# Fitting a minibinder to the helices of a HAD family hydrolase

An exposed phenylalanine marks this site on a HAD family hydrolase from Bacteroidota. Its ring projects from a helix beside a leucine and an isoleucine, forming a hydrophobic patch.

Target sequence: MVISFDLDDLLIPGTKKFDTESQNLFQKITGVEKIRKGTIALFRELRERGHSIYIYTSSYRKQSSINFIFKSHGIPVDFAINRQIHNKELKERKNISSKLPSAFGIDLHIDDSDGVAIEGERFNFRIIIIKEDDCNWIKSILNKI

Starting minibinder, 76 residues: SERERVSREAKSLVRLMRAAIADQRENPIHSKAQLQRIIDNLEDYIREESSLMTARDLEELEEVLAGLKEVREKAN

Predicted starting complex, target first:
């Protein structure tokens, strides 16, 4: 499958907080963002199962900056969709939803926002909602694949 | 030991920084200001741990610093 993940407040702490992976010296020196504890194990397991991993964010973070975050943690992603790429691909449809994973060949989207779950029902794309206090979020995802 | 820890850190850092410098040359993602902060952080690390480094590790980290300064000059 092609599985996509939101970025801010799902994998990277923002207004929502959660435990993060330890930083190594390279990450401390380069100042790269911390990622949610368990992300490394999850991405490795998804890779081992033969899945593709995308990032799909509504932010304007550059693709290269997103790619650097995951590469520096040793878990590079296959593709990163930011707001610019979303707008370019959807054109006049860009505002029908905040995310449209089906437009990018995504089979499953993981997000923290209940608003995206409502969009999933309206536009028929498969979504799993993960909250910041879910200590078993990896298991929840792996059980549904 | 502390010397063994610093040796592992320095070798890993050299490898990862060389890759990051090569990436910056091909596809610049770091601004001049970000590169300066990275340079400052690396200089601090070297200053703090230099007494525990081999001459070879220190030489390679200084080469990494020179590479970072080169890509900083080309960044905006």

All structures and outcomes here were computed, with each verdict resting on a predicted interface and not on an experiment.

That phenylalanine, target F26, met L13, L16, M17 and A20 on the binder's first helix, while binder D23 formed a salt bridge with target K71. The binder's loop lay against target S64 and F68, and its second helix covered target L25, I29 and T30. Both chains had an isoleucine at position 29. Every substitution below was in the binder, and each mutant was built from and compared with the incumbent, the best design up to that point.

## 1. L16→D, H30→Y, E43→R

The mutant carrying L16→D, H30→Y and E43→R ranked level with the starting design, which remained the incumbent. Position 16 still touched target F26, and the loop tyrosine met target F68 as the histidine had, one ring replacing another. Position 43, on the second helix, made no lasting target contact in either form. Binder M17 lost touch with target I29 without an evident net cost.

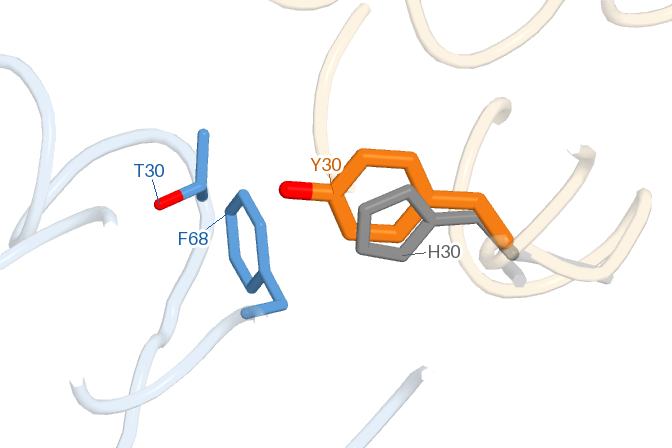
H30→Y is shown near target T30 and F68, with the old side chain in gray, the new one in orange and target residues in blue. Here and below, any dashes link polar atoms that lie close in one sampled model; some don't hold up in repeat predictions, and the text doesn't count them.

## 2. N41→D

N41→D was computed to be strongly unfavorable. From the second helix, N41 had rested against target I29 and hydrogen-bonded to its backbone, whereas the mutant could not be placed reliably. Asparagine's amide can donate a hydrogen bond to a backbone carbonyl. Aspartate is similar in size but charged and unable to donate, a likely reason for the drop.

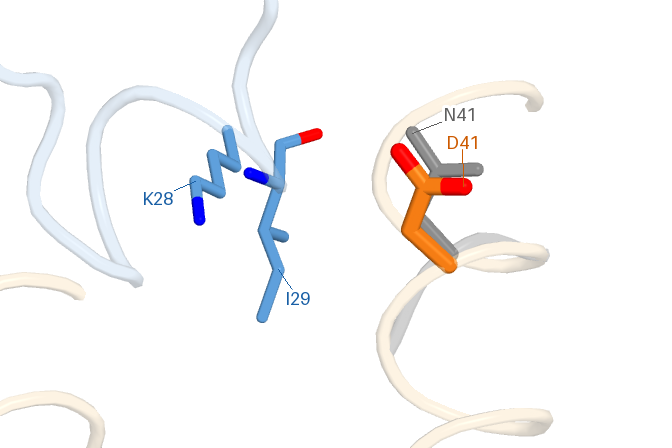
N41→D is overlaid on the earlier design's pose, beside target K28 and I29.

## 3. L13→F, I29→N, I38→L

Together, L13→F, I29→N and I38→L ranked far lower. Binder L13 had touched target L25, F26 and I29, the loop isoleucine had met target S64 and F68, and I38 had leaned on target T30. No dependable pose emerged. Crowding at 13 and lost hydrophobic surface at 29 were both plausible, but the three effects could not be separated.

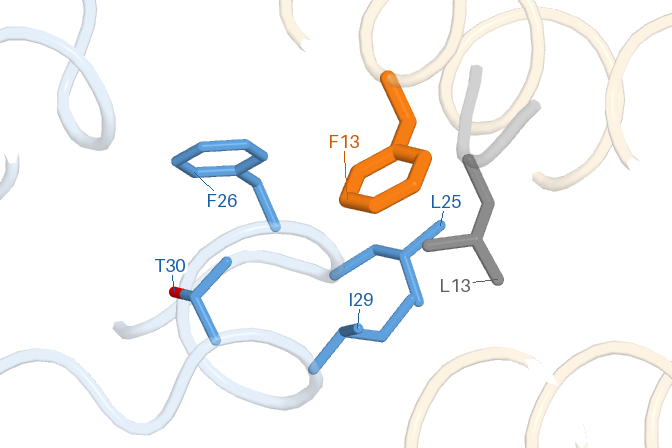
L13→F appears with target L25, F26, I29 and T30.

## 4. L16→V, N41→D, Y45→F

With L16→V, N41→D and Y45→F, the design was expected to be a much weaker binder. The original residues had contacted target F26, I29 and L25, respectively, and the mutant's placement was uncertain. N41→D had caused a large drop alone, so this result said little about the other two substitutions.

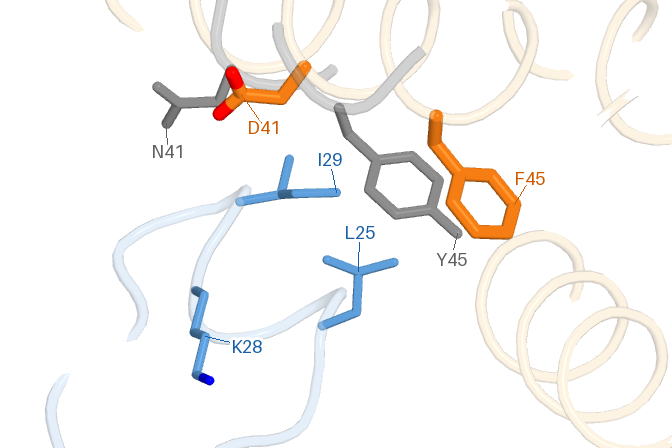
N41→D and Y45→F are drawn with target L25, K28 and I29.

## 5. L42→Q

L42→Q was expected to reduce affinity sharply. The second-helix leucine had nestled against target I29, and with glutamine the prediction settled on no convincing arrangement. A polar amide probably suited this spot poorly, since it would shed water without gaining a hydrogen-bond partner in the isoleucine side chain.

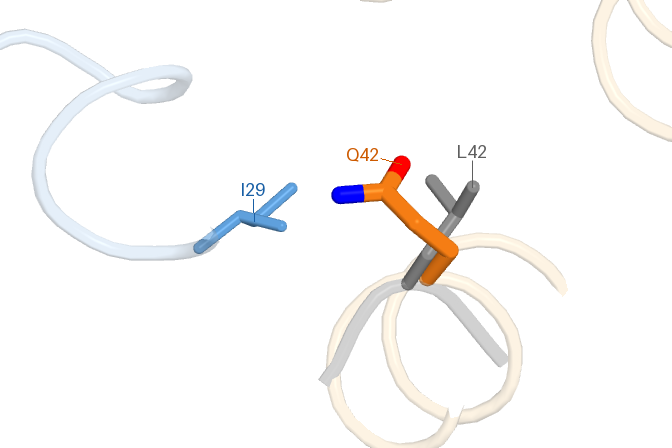
L42→Q is superimposed on the earlier design's pose, next to target I29.

## 6. L16→Q, A20→L, T54→S

The combination of L16→Q, A20→L and T54→S ranked higher, and all three were carried forward in a new incumbent. A20 had reached only target F26, but L20 spanned target F26 and F68. Q16 preserved the contact with target F26, and loop position 54 had no consistent partner before or after. A larger hydrophobic side chain bridging two aromatic rings was the likeliest explanation, although no mutant isolated it.

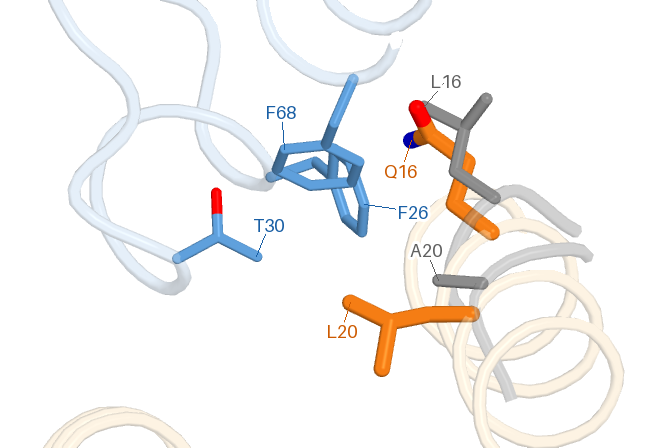
A20→L and L16→Q are shown with target F26, T30 and F68.

## 7. E9→D, D23→G, I38→L

E9→D, D23→G and I38→L were jointly computed to be unfavorable. On the first helix, the shorter D9 still touched target L25, while glycine at 23 removed the salt bridge to target K71 and may have loosened the helix. L38 kept target T30 and added target I29. The missing charge pair was one suspect, but the cost could have been shared.

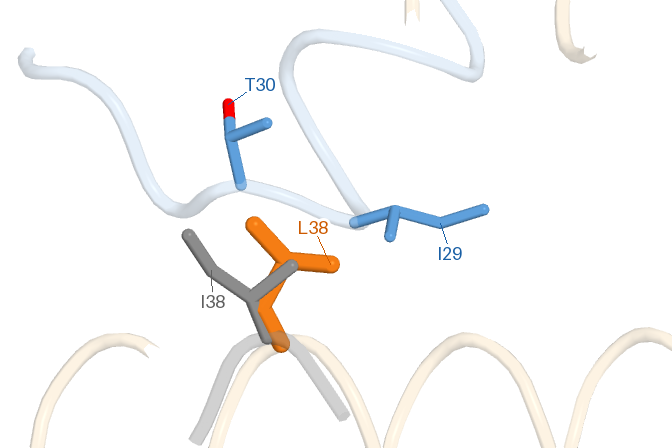
I38→L is seen beside target I29 and T30.

## 8. I38→L

On its own, I38→L ranked lower. Leucine again touched target I29 and T30, where isoleucine had touched only T30, so the contacts did not explain the loss. Isoleucine branches closer to the backbone and may simply have fitted better. Reaching another residue did not guarantee an improvement.

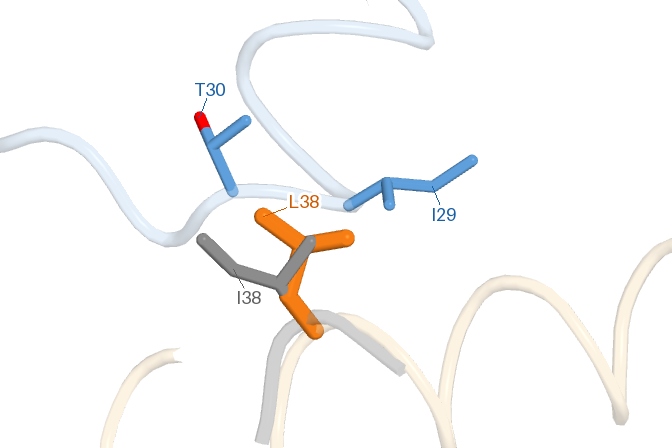
The single substitution I38→L is drawn with target I29 and T30.

## 9. M17→Q, I29→V, I38→P

Combining M17→Q, I29→V and I38→P was expected to reduce affinity greatly. M17 had covered target F26 and I29, binder I29 had met target S64 and F68, and I38 had met target T30. The mutant gave no trustworthy pose for comparison. Proline lacks the backbone NH that a helix uses and could have distorted the second helix, though added polarity at 17 or a smaller loop residue might also have contributed.

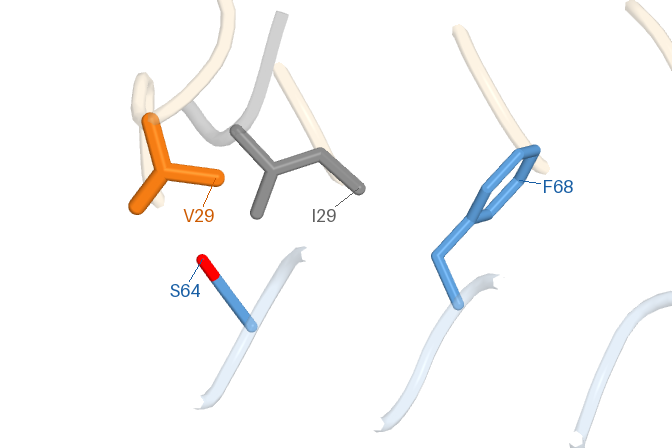
Binder I29→V is laid over the earlier design's pose, near target S64 and F68.

## 10. L13→Y

The L13→Y mutant was expected to be a weaker binder. In the incumbent, L13 lay against target F26 and I29; tyrosine met target L25 and I29 instead, and the binder sat in a different pose. The shift suggested that the original arrangement had too little room for a ring.

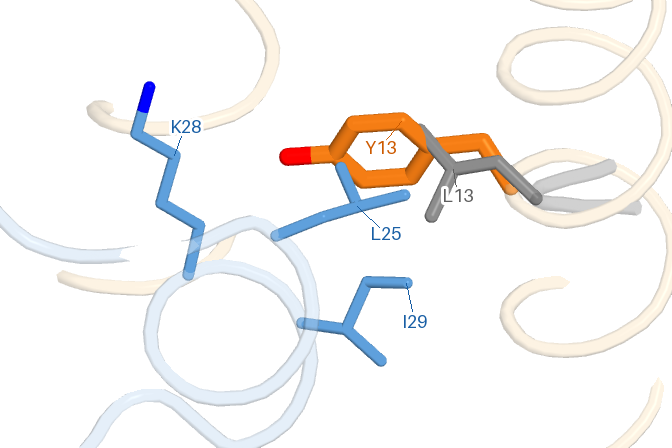
L13→Y appears with target L25, K28 and I29, with the old binder overlaid on the new pose.

## 11. N41→W

N41→W ranked far lower than the incumbent. Asparagine had hydrogen-bonded to the backbone of target I29, but with tryptophan no reliable complex was predicted. Tryptophan also has an NH donor, yet its bulky, rigid ring probably could not occupy the small amide's place.

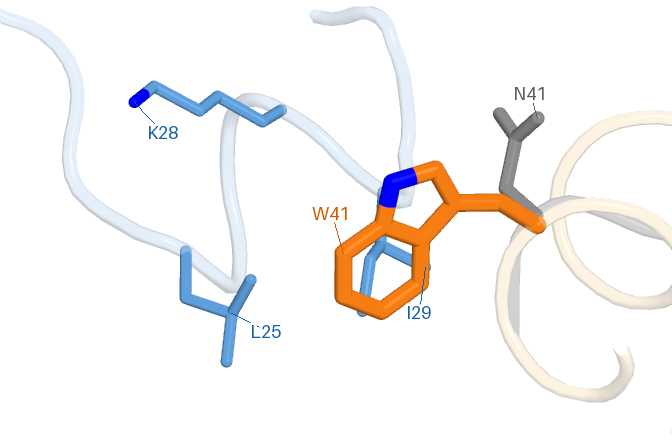
N41→W is placed on the earlier design's pose, with target L25, K28 and I29.

## 12. N27→Y, I29→L, N41→D

The set N27→Y, I29→L and N41→D was computed to be unfavorable. In the loop, Y27 settled against target S64, which N27 had only grazed, and L29 added target S65 to the existing S64 and F68 contacts. D41 stayed beside target I29 but lost the hydrogen bond, consistent with the need for a donor there. Binder I38 gained contact with target I29 while L42 lost it. Any benefit from the loop substitutions could not be judged separately.

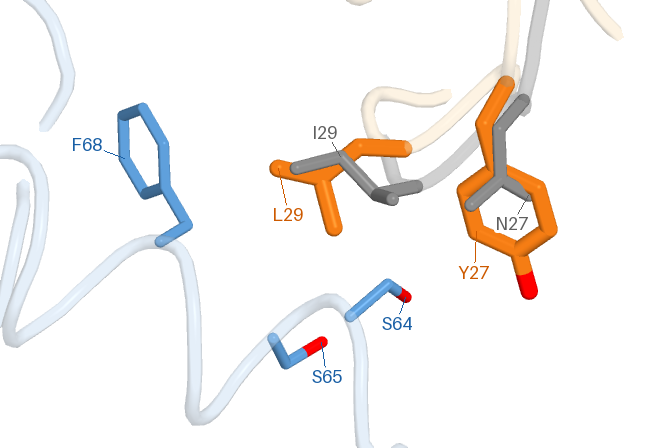
Binder I29→L and N27→Y are shown with target S64, S65 and F68.

## 13. L20→P, I38→M, Y45→V

A mutant with L20→P, I38→M and Y45→V ranked lower. P20 still touched target F26 and F68, and M38 still touched target T30. On the second helix, V45 kept target L25 but lost the tyrosine's contact with target I29. Three first-helix interactions also disappeared: E9 with target L25, M17 with target I29, and the D23 salt bridge to target K71. Such scattered losses would fit a helix disturbed by proline, though that substitution was not tested alone.

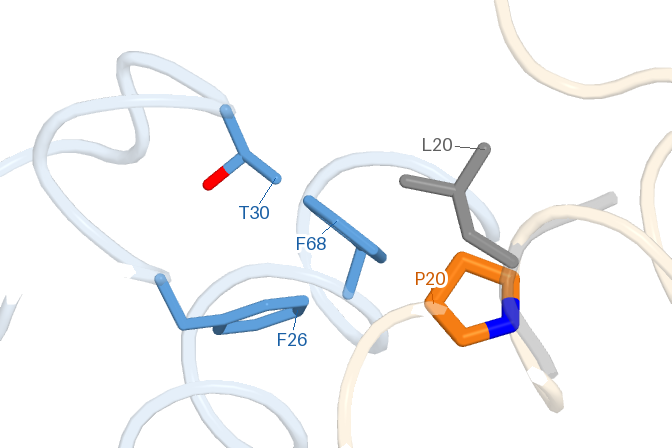
L20→P is pictured with target F26, T30 and F68.

## 14. D23→T, H30→F, I38→L

Introducing D23→T, H30→F and I38→L was expected to reduce affinity. Uncharged threonine gave up the salt bridge to target K71, F30 retained histidine's contact with target F68, and L38 again added target I29 to T30. Because I38→L was unfavorable alone, the decline could not be pinned on the salt bridge.

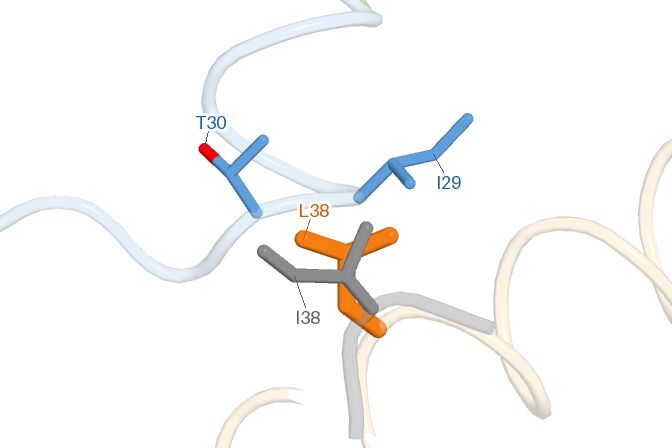
I38→L in this mutant is shown beside target I29 and T30.

## 15. L42→Y

L42→Y was computed to be roughly neutral and was not kept. Tyrosine lay against target I29 just as leucine had. Considered alongside the earlier glutamine, it suggested that position 42 needed a substantial nonpolar surface but accepted more than one shape.

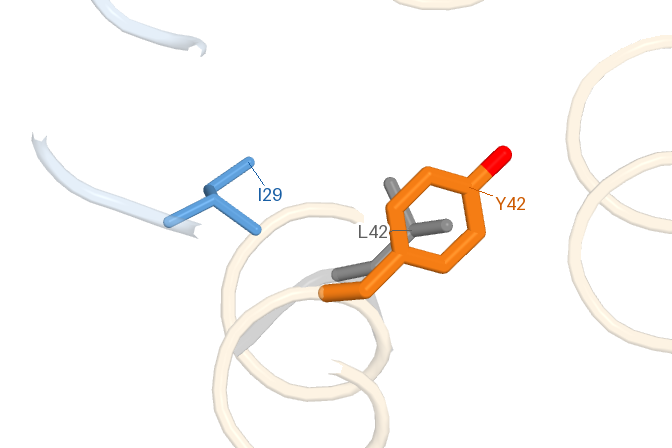
L42→Y is drawn next to target I29.

## 16. N41→Q

With N41→Q, the design was expected to be a weaker binder. Glutamine still touched target I29 but made no hydrogen bond to its backbone, and binder L42 lost contact with the same residue. The amide was unchanged, so the extra methylene probably put it out of register. Length appeared to matter here as well as chemistry.

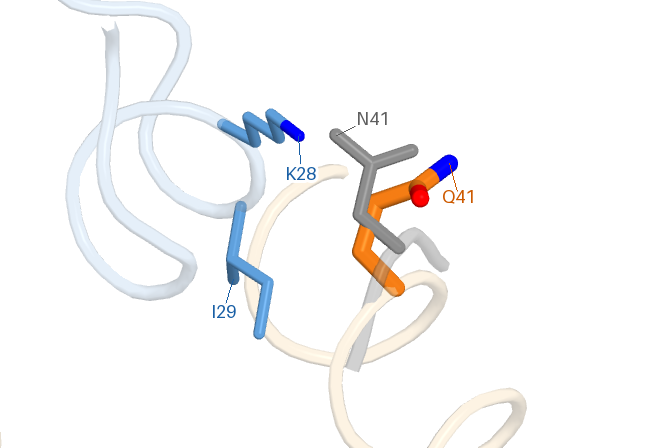
N41→Q appears alongside target K28 and I29.

## 17. N27→E

N27→E was expected to enhance affinity greatly, and this mutant became the incumbent. Glutamate rested against target S64, which asparagine had merely brushed. Two backbone hydrogen bonds appeared nearby, linking binder P28 to target S64 and binder I29 to target S65. E27 formed no salt bridge with the target, so the gain seemed to come from seating the loop better.

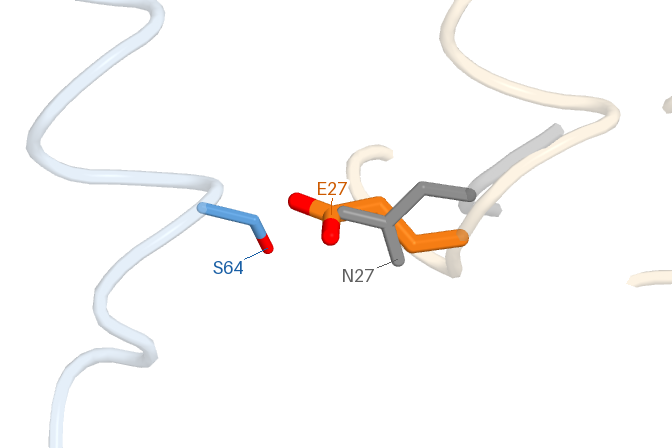
N27→E is shown beside target S64.

## 18. D23→L

D23→L ranked lower. The salt bridge to target K71 gave way to a glancing contact with target F68, and the loop lost both backbone hydrogen bonds to target S64 and S65. This single substitution suggested that the charge pair also helped hold the adjoining loop in place, a job leucine apparently could not do.

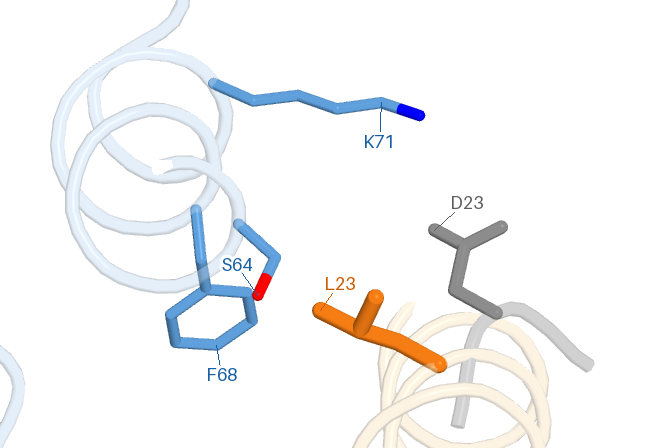
D23→L is drawn with target S64, F68 and K71.

## The final design

The best design was mutant 17, which ranked far higher than the start and had a confidently predicted interface. It carried L16→Q, A20→L, N27→E and T54→S.

Final sequence: SERERVSREAKSLVRQMRALIADQREEPIHSKAQLQRIIDNLEDYIREESSLMSARDLEELEEVLAGLKEVREKAN

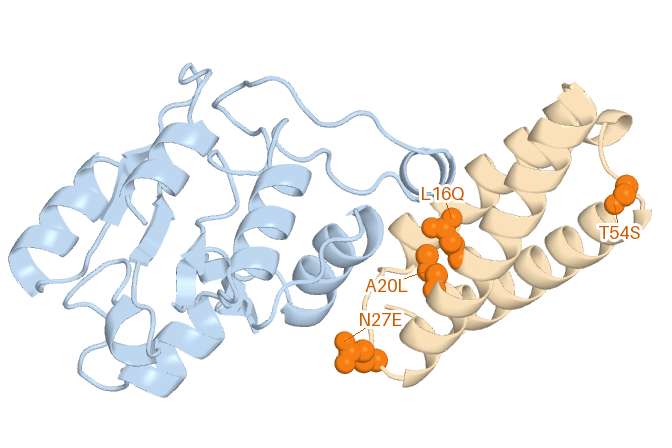
The whole final complex is shown with the target in pale blue, the binder in pale orange and the side chains that differ from the start as orange spheres.

## What this target wants from a binder

The predictions favored well-fitted nonpolar side chains over target L25, F26, I29, T30 and F68. Single substitutions supported leucine over tyrosine at binder position 13, isoleucine over leucine at 38, and either leucine or tyrosine at 42. Leucine at 20 bridged the two target phenylalanines, though its benefit was seen only in combination. Binder M17, I29 and Y45 completed the packing but were never changed alone, and positions 16 and 30 appeared more tolerant.

Around that core, the predictions favored three polar residues on the binder: asparagine at 41 to hydrogen-bond with the backbone of target I29, aspartate at 23 to pair with target K71, and glutamate at 27, with which the loop bonded to target S64 and S65. They disfavored every replacement tried for N41, a polar amide at 42 and a ring at 13. Every mutant that removed the acid at 23 or put proline into an interface helix also ranked lower.